User: The target is a GIY-YIG domain-containing protein from unclassified Candidatus Saccharibacteria: MSLKAYFTSDQFYDMDGPHTSVEPLLKKSGVYLITTRHQDNTHKVIDVGESHNVHERVSSHDRSQEWQKHIADTLYVSTLYCNEQTRMIIEQQLRMFHKPPVGVR

The starting binder is a nanobody: QVQLQESGGGLVQAGGSLRLSCAASRSIFRRYDMNWYRQPPGMQRELVATINLFSAADYADSVKGRFTISRDRARNTVYLQMNSLKPEDTGVYYCNAEGYTRSGRRDGDYWGQGTQVTVSS

This is the structural model for those sequences.
């Protein structure tokens, strides 16, 4: 399955997902997108992150409580695997476009 | 109204196995992390295992390698598979859901009634 993650009005990345568990996630460098699905079947972005090991980063409990505050139906995770330079660029592009409620420093 | 219901407790010999179940309402199961606690005789309730909404699990040191927590989304049920049971695992086991609302009010402090696990020598 794939989820289109827009970063402009007409440009997007094809993300692997949406998933409801960490099992399909790879221990690889990449970007992850935390979403919830609303009644109109649209996904709203809760958080965007990047890591050298996406599986371990999403498996961490440190943000689970913050994500829960924003659930409509449940939590989903979608991923895009790429090198370090690229994951930082993509993460910033997606944060700028979606302005997620979680992950503000 | 019952929102969490444990089952599967009983009497078992040391070295044996049990599987506990916690049936949750759909609204709890989809929104909250789920936990197992236990209360040994004469002691305080202690955390045994957690599982988050993405099915990532964590365990108390005393049960690592012997217990496995899991989720079944089709049945809105959380399980605790307990292997290599010891007399010190004896106690009442509670299912718990915890989380936060948008209102900032604490909710998701839901507890089941508990199920007794007794491990004999």
């Amino acid at each position: 399955m794939s989820l289109k993650a827009y970063f402009t009005s007409d440009q997007f990345y094809d993300m692997d997902g949406p998933h409801t568990s960490v099992e399909p996630l790879l221990k690889k460098s990449g970007v992850y997108l935390i979403t919830t699905r609303h009644q109109d079947n649209t996904h709203k972005v809760i958080d965007v992150g990047e890591s050298h090991n996406v599986h371990e980063r999403v498996s961490s409990h440190d943000r689970s409580q913050e994500w829960q505050k924003h659930i409509a139906d449940t939590l989903y995770v979608s991923t895009l695997y790429c090198n370090e330079q690229t994951r930082m660029i993509i993460e910033q592009q997606l944060r700028m476009f979606h302005k997620p409620p979680v992950g503000v420093r | 109204q019952v929102q969490l219901q444990e089952s599967g407790g009983g009497l078992v010999q040391a070295g044996g196995s049990l599987r506990l179940s916690c049936a949750a309402s759909r609204s709890i199961f989809r929104r909250y992390d789920m936990n197992w606690y236990r209360q040994p005789p004469g002691m305080q309730r202690e955390l045994v295992a957690t599982i988050n909404l993405f099915s990532a699990a964590d365990y108390a040191d005393s049960v690592k390698g012997r217990f496995t927590i899991s989720r079944d989304r089709a049945r809105n049920t959380v399980y605790l598979q307990m292997n290599s049971l010891k007399p010190e695992d004896t106690g009442v086991y509670y299912c718990n859901a915890e989380g936060y609302t948008r209102s900032g009010r604490r909710d998701g402090d839901y507890w089941g009634q508990g199920t007794q696990v007794t491990v004999s020598s």

How does it sit on the target?

Advisor: Every structure and outcome here is computed, with no binding measurements behind it. Numbering is sequential along each chain, not by an antibody scheme.

In CDR2, the binder's F54 nestles among target T20, S21, I34, V58, W67, L75, Y76 and V77, a largely hydrophobic pocket, and forms a backbone-to-backbone hydrogen bond with target V22. Binder N52, L53 and A56 rest on target H61, L75 and S59, respectively.

In CDR1, R30 and R31 hydrogen-bond to target T74 and I71, and binder D33 to target S64 and Q68. CDR3's Y100 lies against target Q65 and K69, while framework R73 reaches target T20.

User: For the first step, R31Y/D33Y: keep or toss, binding-wise?

Advisor: Toss; predicted binding worsens. The changes remove the side chains that bond to target S64, Q68 and the I71 backbone. Two bulky rings may be poor substitutes, but the variant has no reliable pose to confirm that.

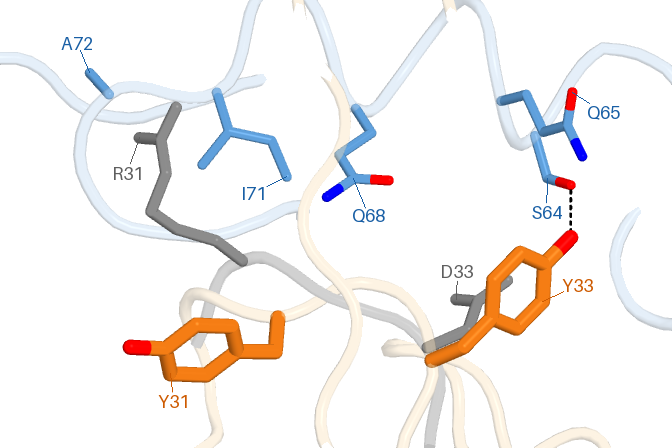
R31Y/D33Y near target S64, Q68 and I71, with old side chains gray, new ones orange and target residues blue. Only one of the repeated predictions is pictured each time, with dashes for its possible hydrogen bonds; the discussion ignores those that don't recur across predictions.

User: Identify the impact of R31Q/F54L on binding strength.

Advisor: Predicted strength increases, making this the best design so far. Binder Q31 still touches target I71 and now hydrogen-bonds to the backbone of A72 and D73. Binder L54 gives up target S21, I34 and V58 but holds the rest of the pocket. The new bonds or an easier fit for leucine could be responsible.

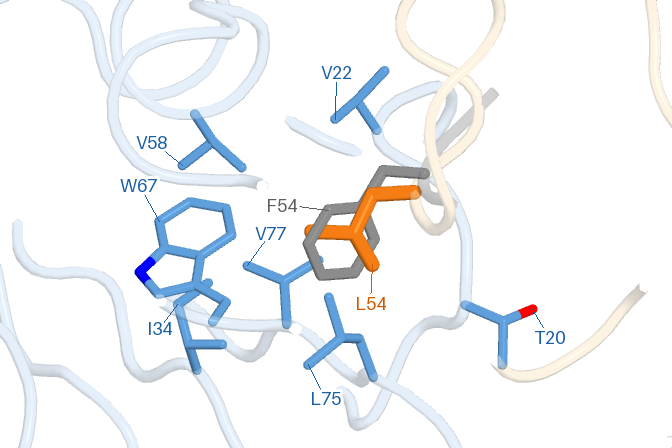
F54L among target T20, V22, I34, V58, W67, L75 and V77.

User: Should R30H/Y32A/L53F bind worse than the best design so far?

Advisor: Yes, far worse in the prediction, with no dependable placement. Binder R30 forms a salt bridge with target D73 beforehand, and binder L53 fits against target Q68 and L75, where phenylalanine may be too bulky. Binder Y32 has no steady target contact but could support its loop.

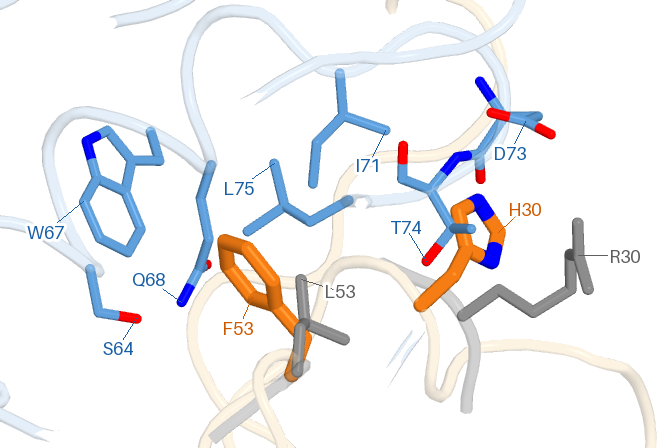
R30H and L53F overlaid on the earlier pose, near target Q68, D73, T74 and L75.

User: Is L54Q/Y100M/T101I worth synthesizing for tighter binding?

Advisor: No, it is expected to bind far worse, and its pose is uncertain. Glutamine at binder position 54 offers a polar amide to a greasy pocket, a plausible penalty. Methionine also removes the ring that binder Y100 sets against target Q65 and Q68.

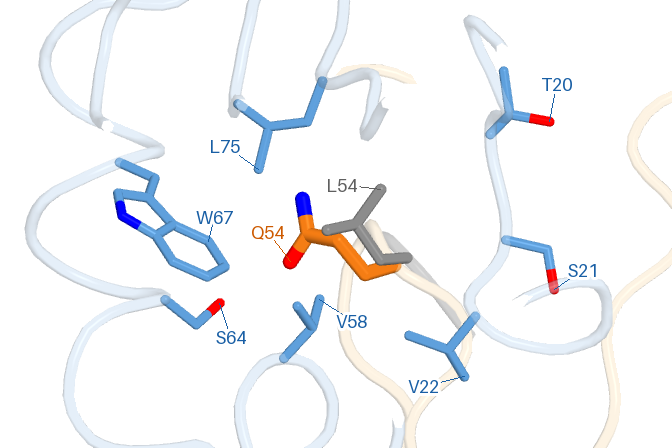
L54Q superimposed on the earlier pose, with target V22, V58, W67 and L75.

User: Summarise the binding consequence of L54F/R102G.

Advisor: Greatly reduced predicted binding, without a trustworthy pose. Glycine removes the side chain of binder R102, which hydrogen-bonds to target H70, and may loosen CDR3. Phenylalanine occupies the pocket in the starting design, so its size alone is an incomplete explanation.

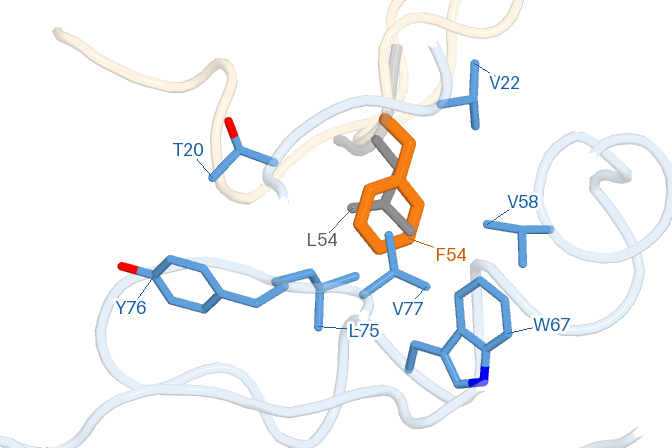
L54F beside target T20, V22, W67, L75 and V77.

User: R30L/N52T: keep or toss?

Advisor: Keep; modelled binding improves, and both changes carry forward. Binder L30 retains its hold on target T74, losing the salt bridge to D73 but also a like-charge clash with target R37. Binder T52 touches target S64 as well as H61, although binder Y100 slips off Q68. Less repulsion, closer packing or both may account for the gain.

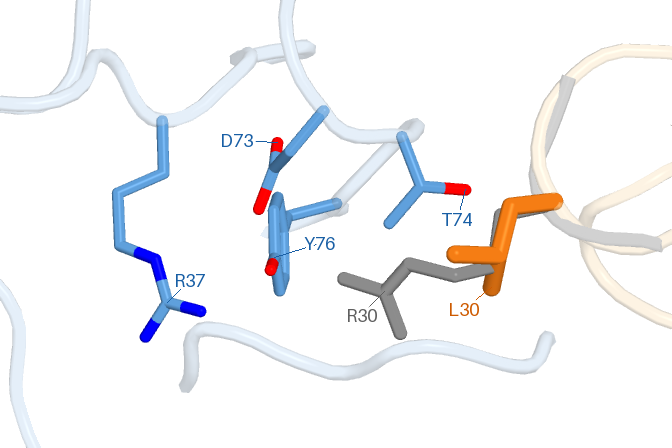
R30L near target R37, D73, T74 and Y76.

User: What does Y32W/L54F/A56G do to binding strength?

Advisor: Predicted strength drops sharply, and the binder cannot be placed with confidence. Phenylalanine again replaces the pocket leucine, while glycine removes the methyl group that binder A56 rests on target V22 and S59. Either might hurt, as might the larger ring at binder position 32.

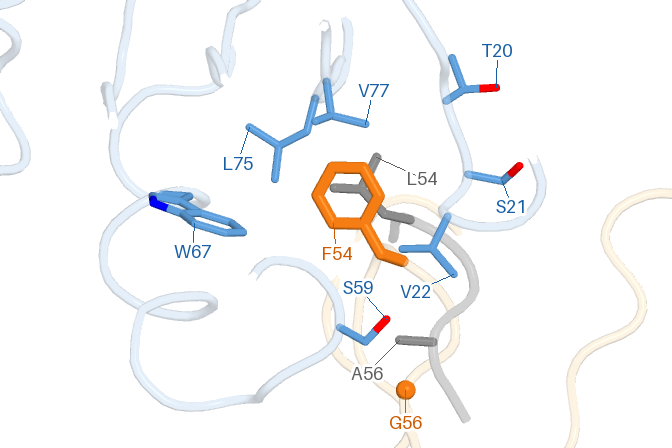
L54F and A56G with target V22, S59, W67 and L75.

User: Would T52N/A56T bind worse than the best design so far?

Advisor: Yes, it is predicted to be worse. Binder N52 only grazes target S64, where threonine packs against both H61 and S64, and binder T56 loses target V22. Binder D33 also loses its bond to S64, and binder D58 its contact with H61, suggesting that this stretch prefers the more compact pair.

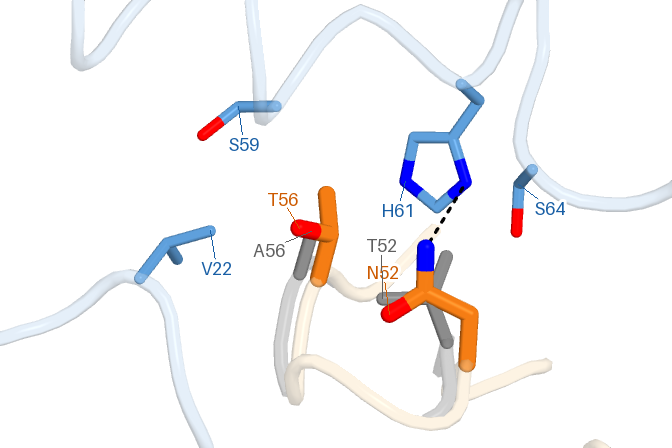
T52N/A56T beside target V22, S59, H61 and S64.

User: If I want tighter binding, is L30S/L54R/D58N worth making?

Advisor: No, computed binding is far worse, and no convincing pose emerges. Burying arginine's charge beside target W67 and L75 is a likely cost, though the other changes also alter residues touching target T74 and H61.

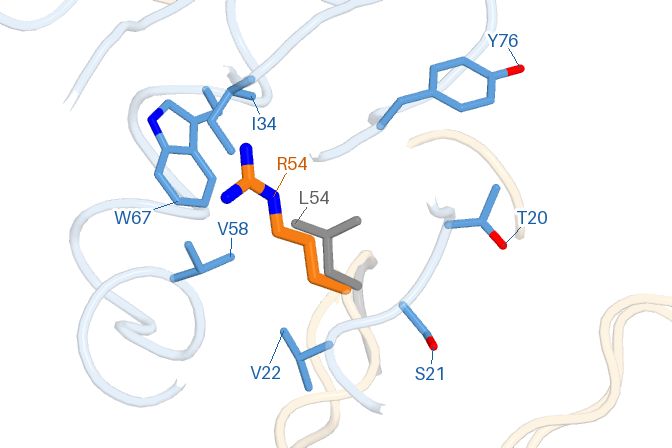
L54R overlaid on the earlier pose, among target V22, I34, V58 and W67.

User: Sum up what D33N/L53I/T101S means for binding.

Advisor: Enhanced predicted binding, so this becomes the best design so far. Binder N33 bonds to target S64 but not Q68, binder I53 keeps leucine's partners, and binder S101 still just brushes target K69. Elsewhere, binder D58 leaves target H61, but the backbone of binder Q31 gains a bond to Q68, and binder E98 gains bonds to H61 and Q65. The benefit may come from a subtle reseating along this polar surface.

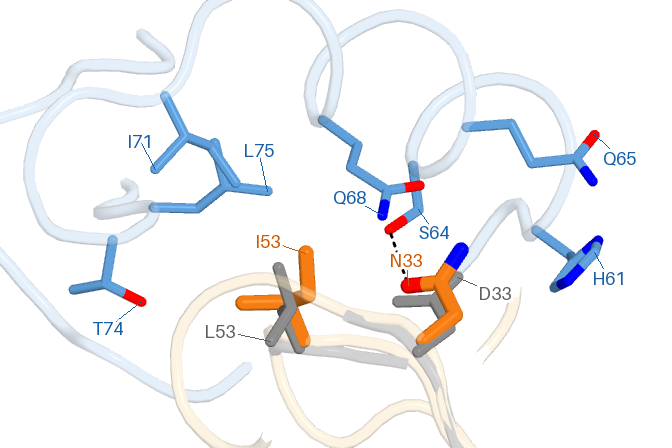
D33N and L53I near target H61, S64, Q65, Q68 and L75.

User: Keep or toss E98S/Y100F?

Advisor: Keep; predicted binding improves, and the pair carries forward. Binder F100 lies against target Q68 and K69 as tyrosine does, so the hydroxyl seems dispensable. Binder S98 gives up glutamate's hydrogen bonds, while binder T50 and the A56 backbone gain bonds to target H61. Perhaps the shorter side chain lets that histidine settle against CDR2.

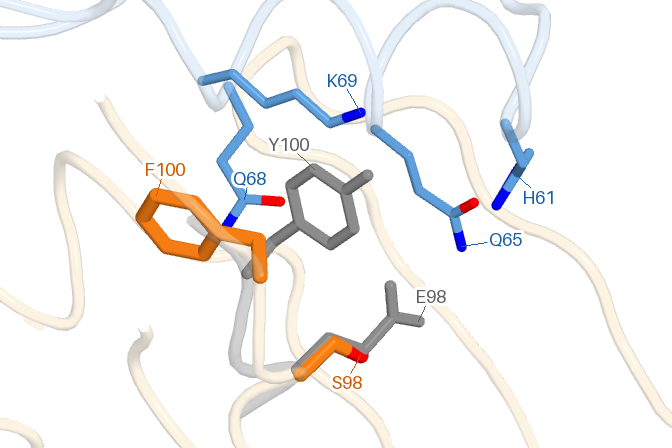
E98S/Y100F with target H61, Q65, Q68 and K69.

User: How does N33D/S55D affect binding strength?

Advisor: Computed strength decreases greatly. Binder D33 bonds to target S64 and Q68, as N33 by now does, and binder D55 packs against target S21. Hydrogen bonds from binder Q31 to Q68 and binder T50 to H61 disappear, though some packing is gained. These shifts hardly explain so large a drop; stripping water from the added negative charges may contribute.

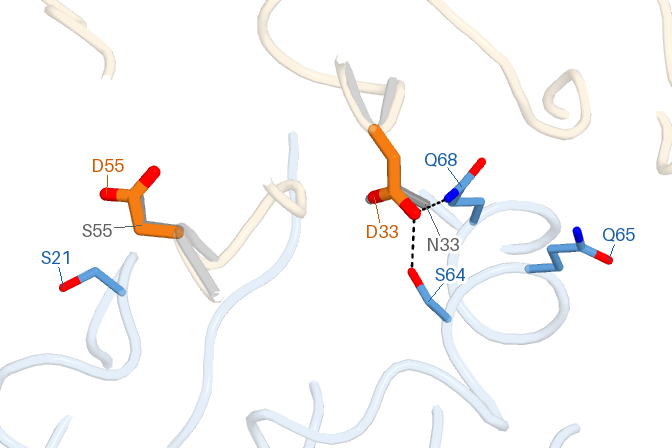
N33D/S55D near target S21, S64, Q65 and Q68.

User: Should I expect I51Y/I53W/S103W to bind worse than the best design so far?

Advisor: Yes, predicted binding is far worse, with the pose unresolved. Tryptophan may overfill the space binder I53 occupies against target Q68 and L75. Binder I51 and S103 have little target contact, but large rings there could distort their loops.

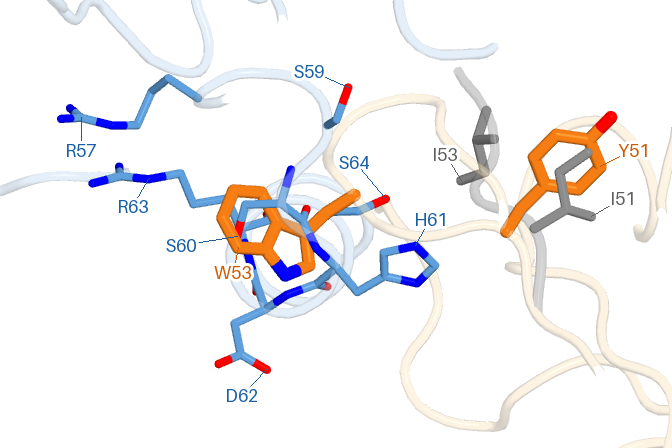
I51Y and I53W laid onto the earlier pose, near target S59, H61 and S64.

User: Does L30I/N33E/F100Y merit synthesis as a tighter binder?

Advisor: No, it is modelled as binding far worse. Binder E33 bonds to target H61 and Q65 instead of S64 and Q68, and binder T50 loses its bond to H61. Binder I30 stops packing against target T74, while binder Y100 trades Q68 for Q65. The longer, charged glutamate plausibly disrupts the polar network, though this step does not isolate it.

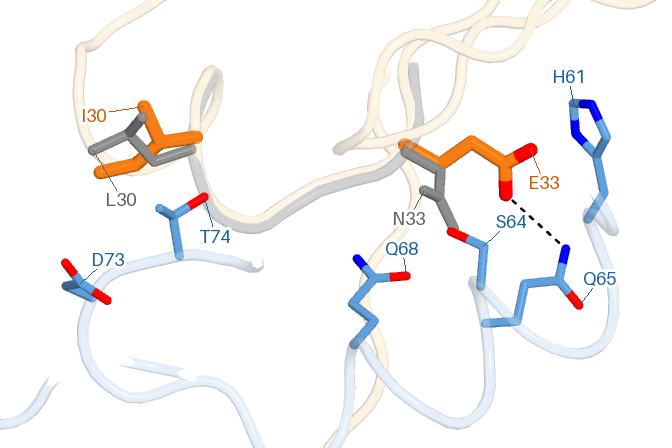
L30I and N33E with target H61, S64, Q65, Q68 and T74.

User: What is the binding consequence of S55R/F100H?

Advisor: Reduced binding, by prediction. Binder H100 gains a hydrogen bond to target Q68 but loses K69, whose long hydrocarbon stem may suit phenylalanine better. Binder R55 leans on target S21, while framework R73 loses its packing against target T20.

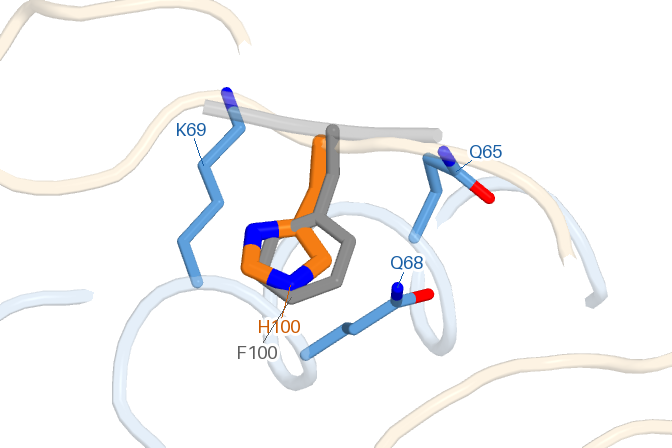
F100H beside target Q65, Q68 and K69.

User: S55N/A56D/A57G: keep or toss for binding?

Advisor: Toss; expected binding worsens greatly, and there is no credible pose. Binder A56 sits against target S59 with its backbone bonded to H61, probably leaving little room for a charged aspartate. Binder S55 and A57 only skim the target, though glycine could slacken their loop.

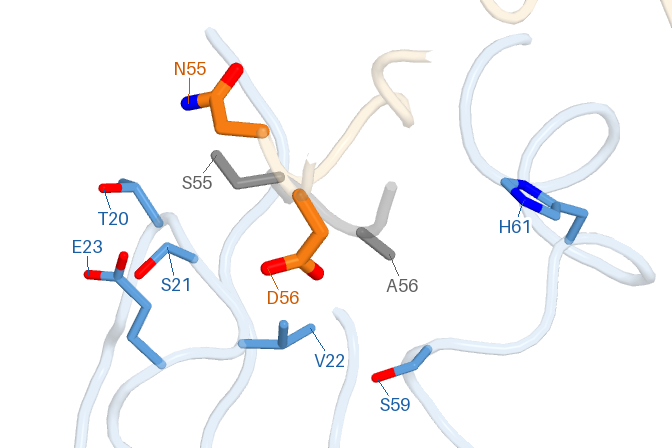
S55N and A56D near target S21, V22, E23, S59 and H61.

User: Identify the effect of Y32H/I53R on binding strength.

Advisor: It falls steeply in the prediction, leaving the placement unclear. Arginine puts a long, charged side chain where binder I53 meets target Q68 and L75, likely a poor match. Binder Y32 hardly reaches Q68, so any cost there may be indirect.

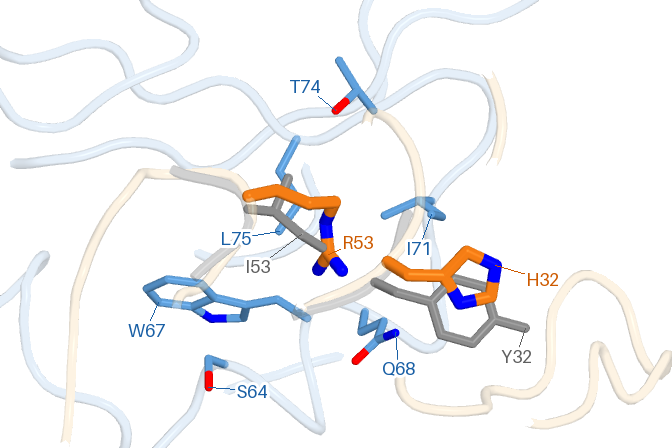
Y32H/I53R with target W67, Q68, I71 and L75.

User: Is Y32E/L54W likely to bind worse than the best design so far?

Advisor: Yes, far worse as modelled, with no reliable pose. Tryptophan may be too large for the pocket around target W67, L75 and V77, straining the backbone bond to V22. Losing the ring of binder Y32 could also matter.

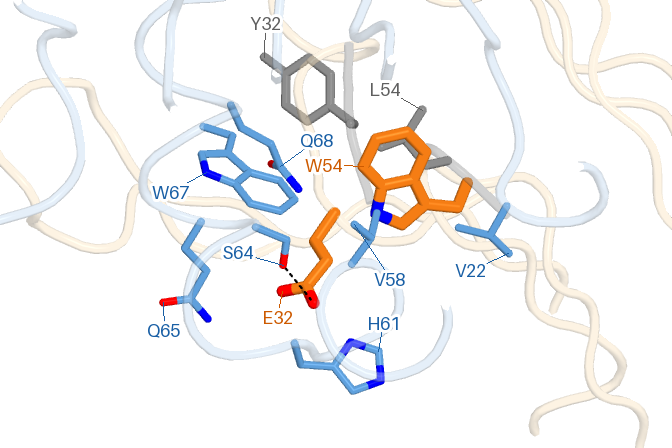
Y32E/L54W near target V22, V58, W67 and Q68.

User: Which design is best overall?

Advisor: The one from the E98S/Y100F step, predicted to bind far better than the start and with a confidently modelled interface. It carries R30L/R31Q/D33N/N52T/L53I/F54L/E98S/Y100F/T101S.

Its sequence is: QVQLQESGGGLVQAGGSLRLSCAASRSIFLQYNMNWYRQPPGMQRELVATITILSAADYADSVKGRFTISRDRARNTVYLQMNSLKPEDTGVYYCNASGFSRSGRRDGDYWGQGTQVTVSS

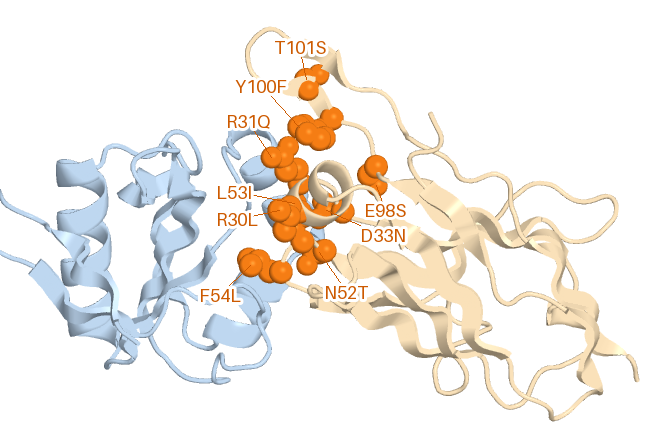
The whole final complex, with the target pale blue, the binder pale orange and side chains that differ from the start as orange spheres.

User: What does this target want from a binder?

Advisor: The predictions favor moderately sized hydrophobic side chains surrounded by neutral hydrogen-bonding ones. Every step combines changes, so preferences at single positions are inferences.

At the center, binder L54 fills the pocket around target W67, L75 and V77 and pairs its backbone with V22, while binder I53 covers target Q68 and L75. Small binder residues, T50, T52 and A56, fit along target S59, H61 and S64. The binder's amides supply polar links, Q31 to the backbone of target A72 and D73, and N33 to target S64 and Q68. At the edges, nonpolar binder L30 rests on target T74, and binder F100 on target Q68 and K69.

The predictions disfavor variants with polar, charged or aromatic replacements for binder L54, bulky or charged ones for I53, and acidic side chains at binder positions 33, 55 or 56. They also lean toward leaving binder Y32 alone: it makes little contact, but every variant replacing it fares far worse, always alongside a change at position 53 or 54.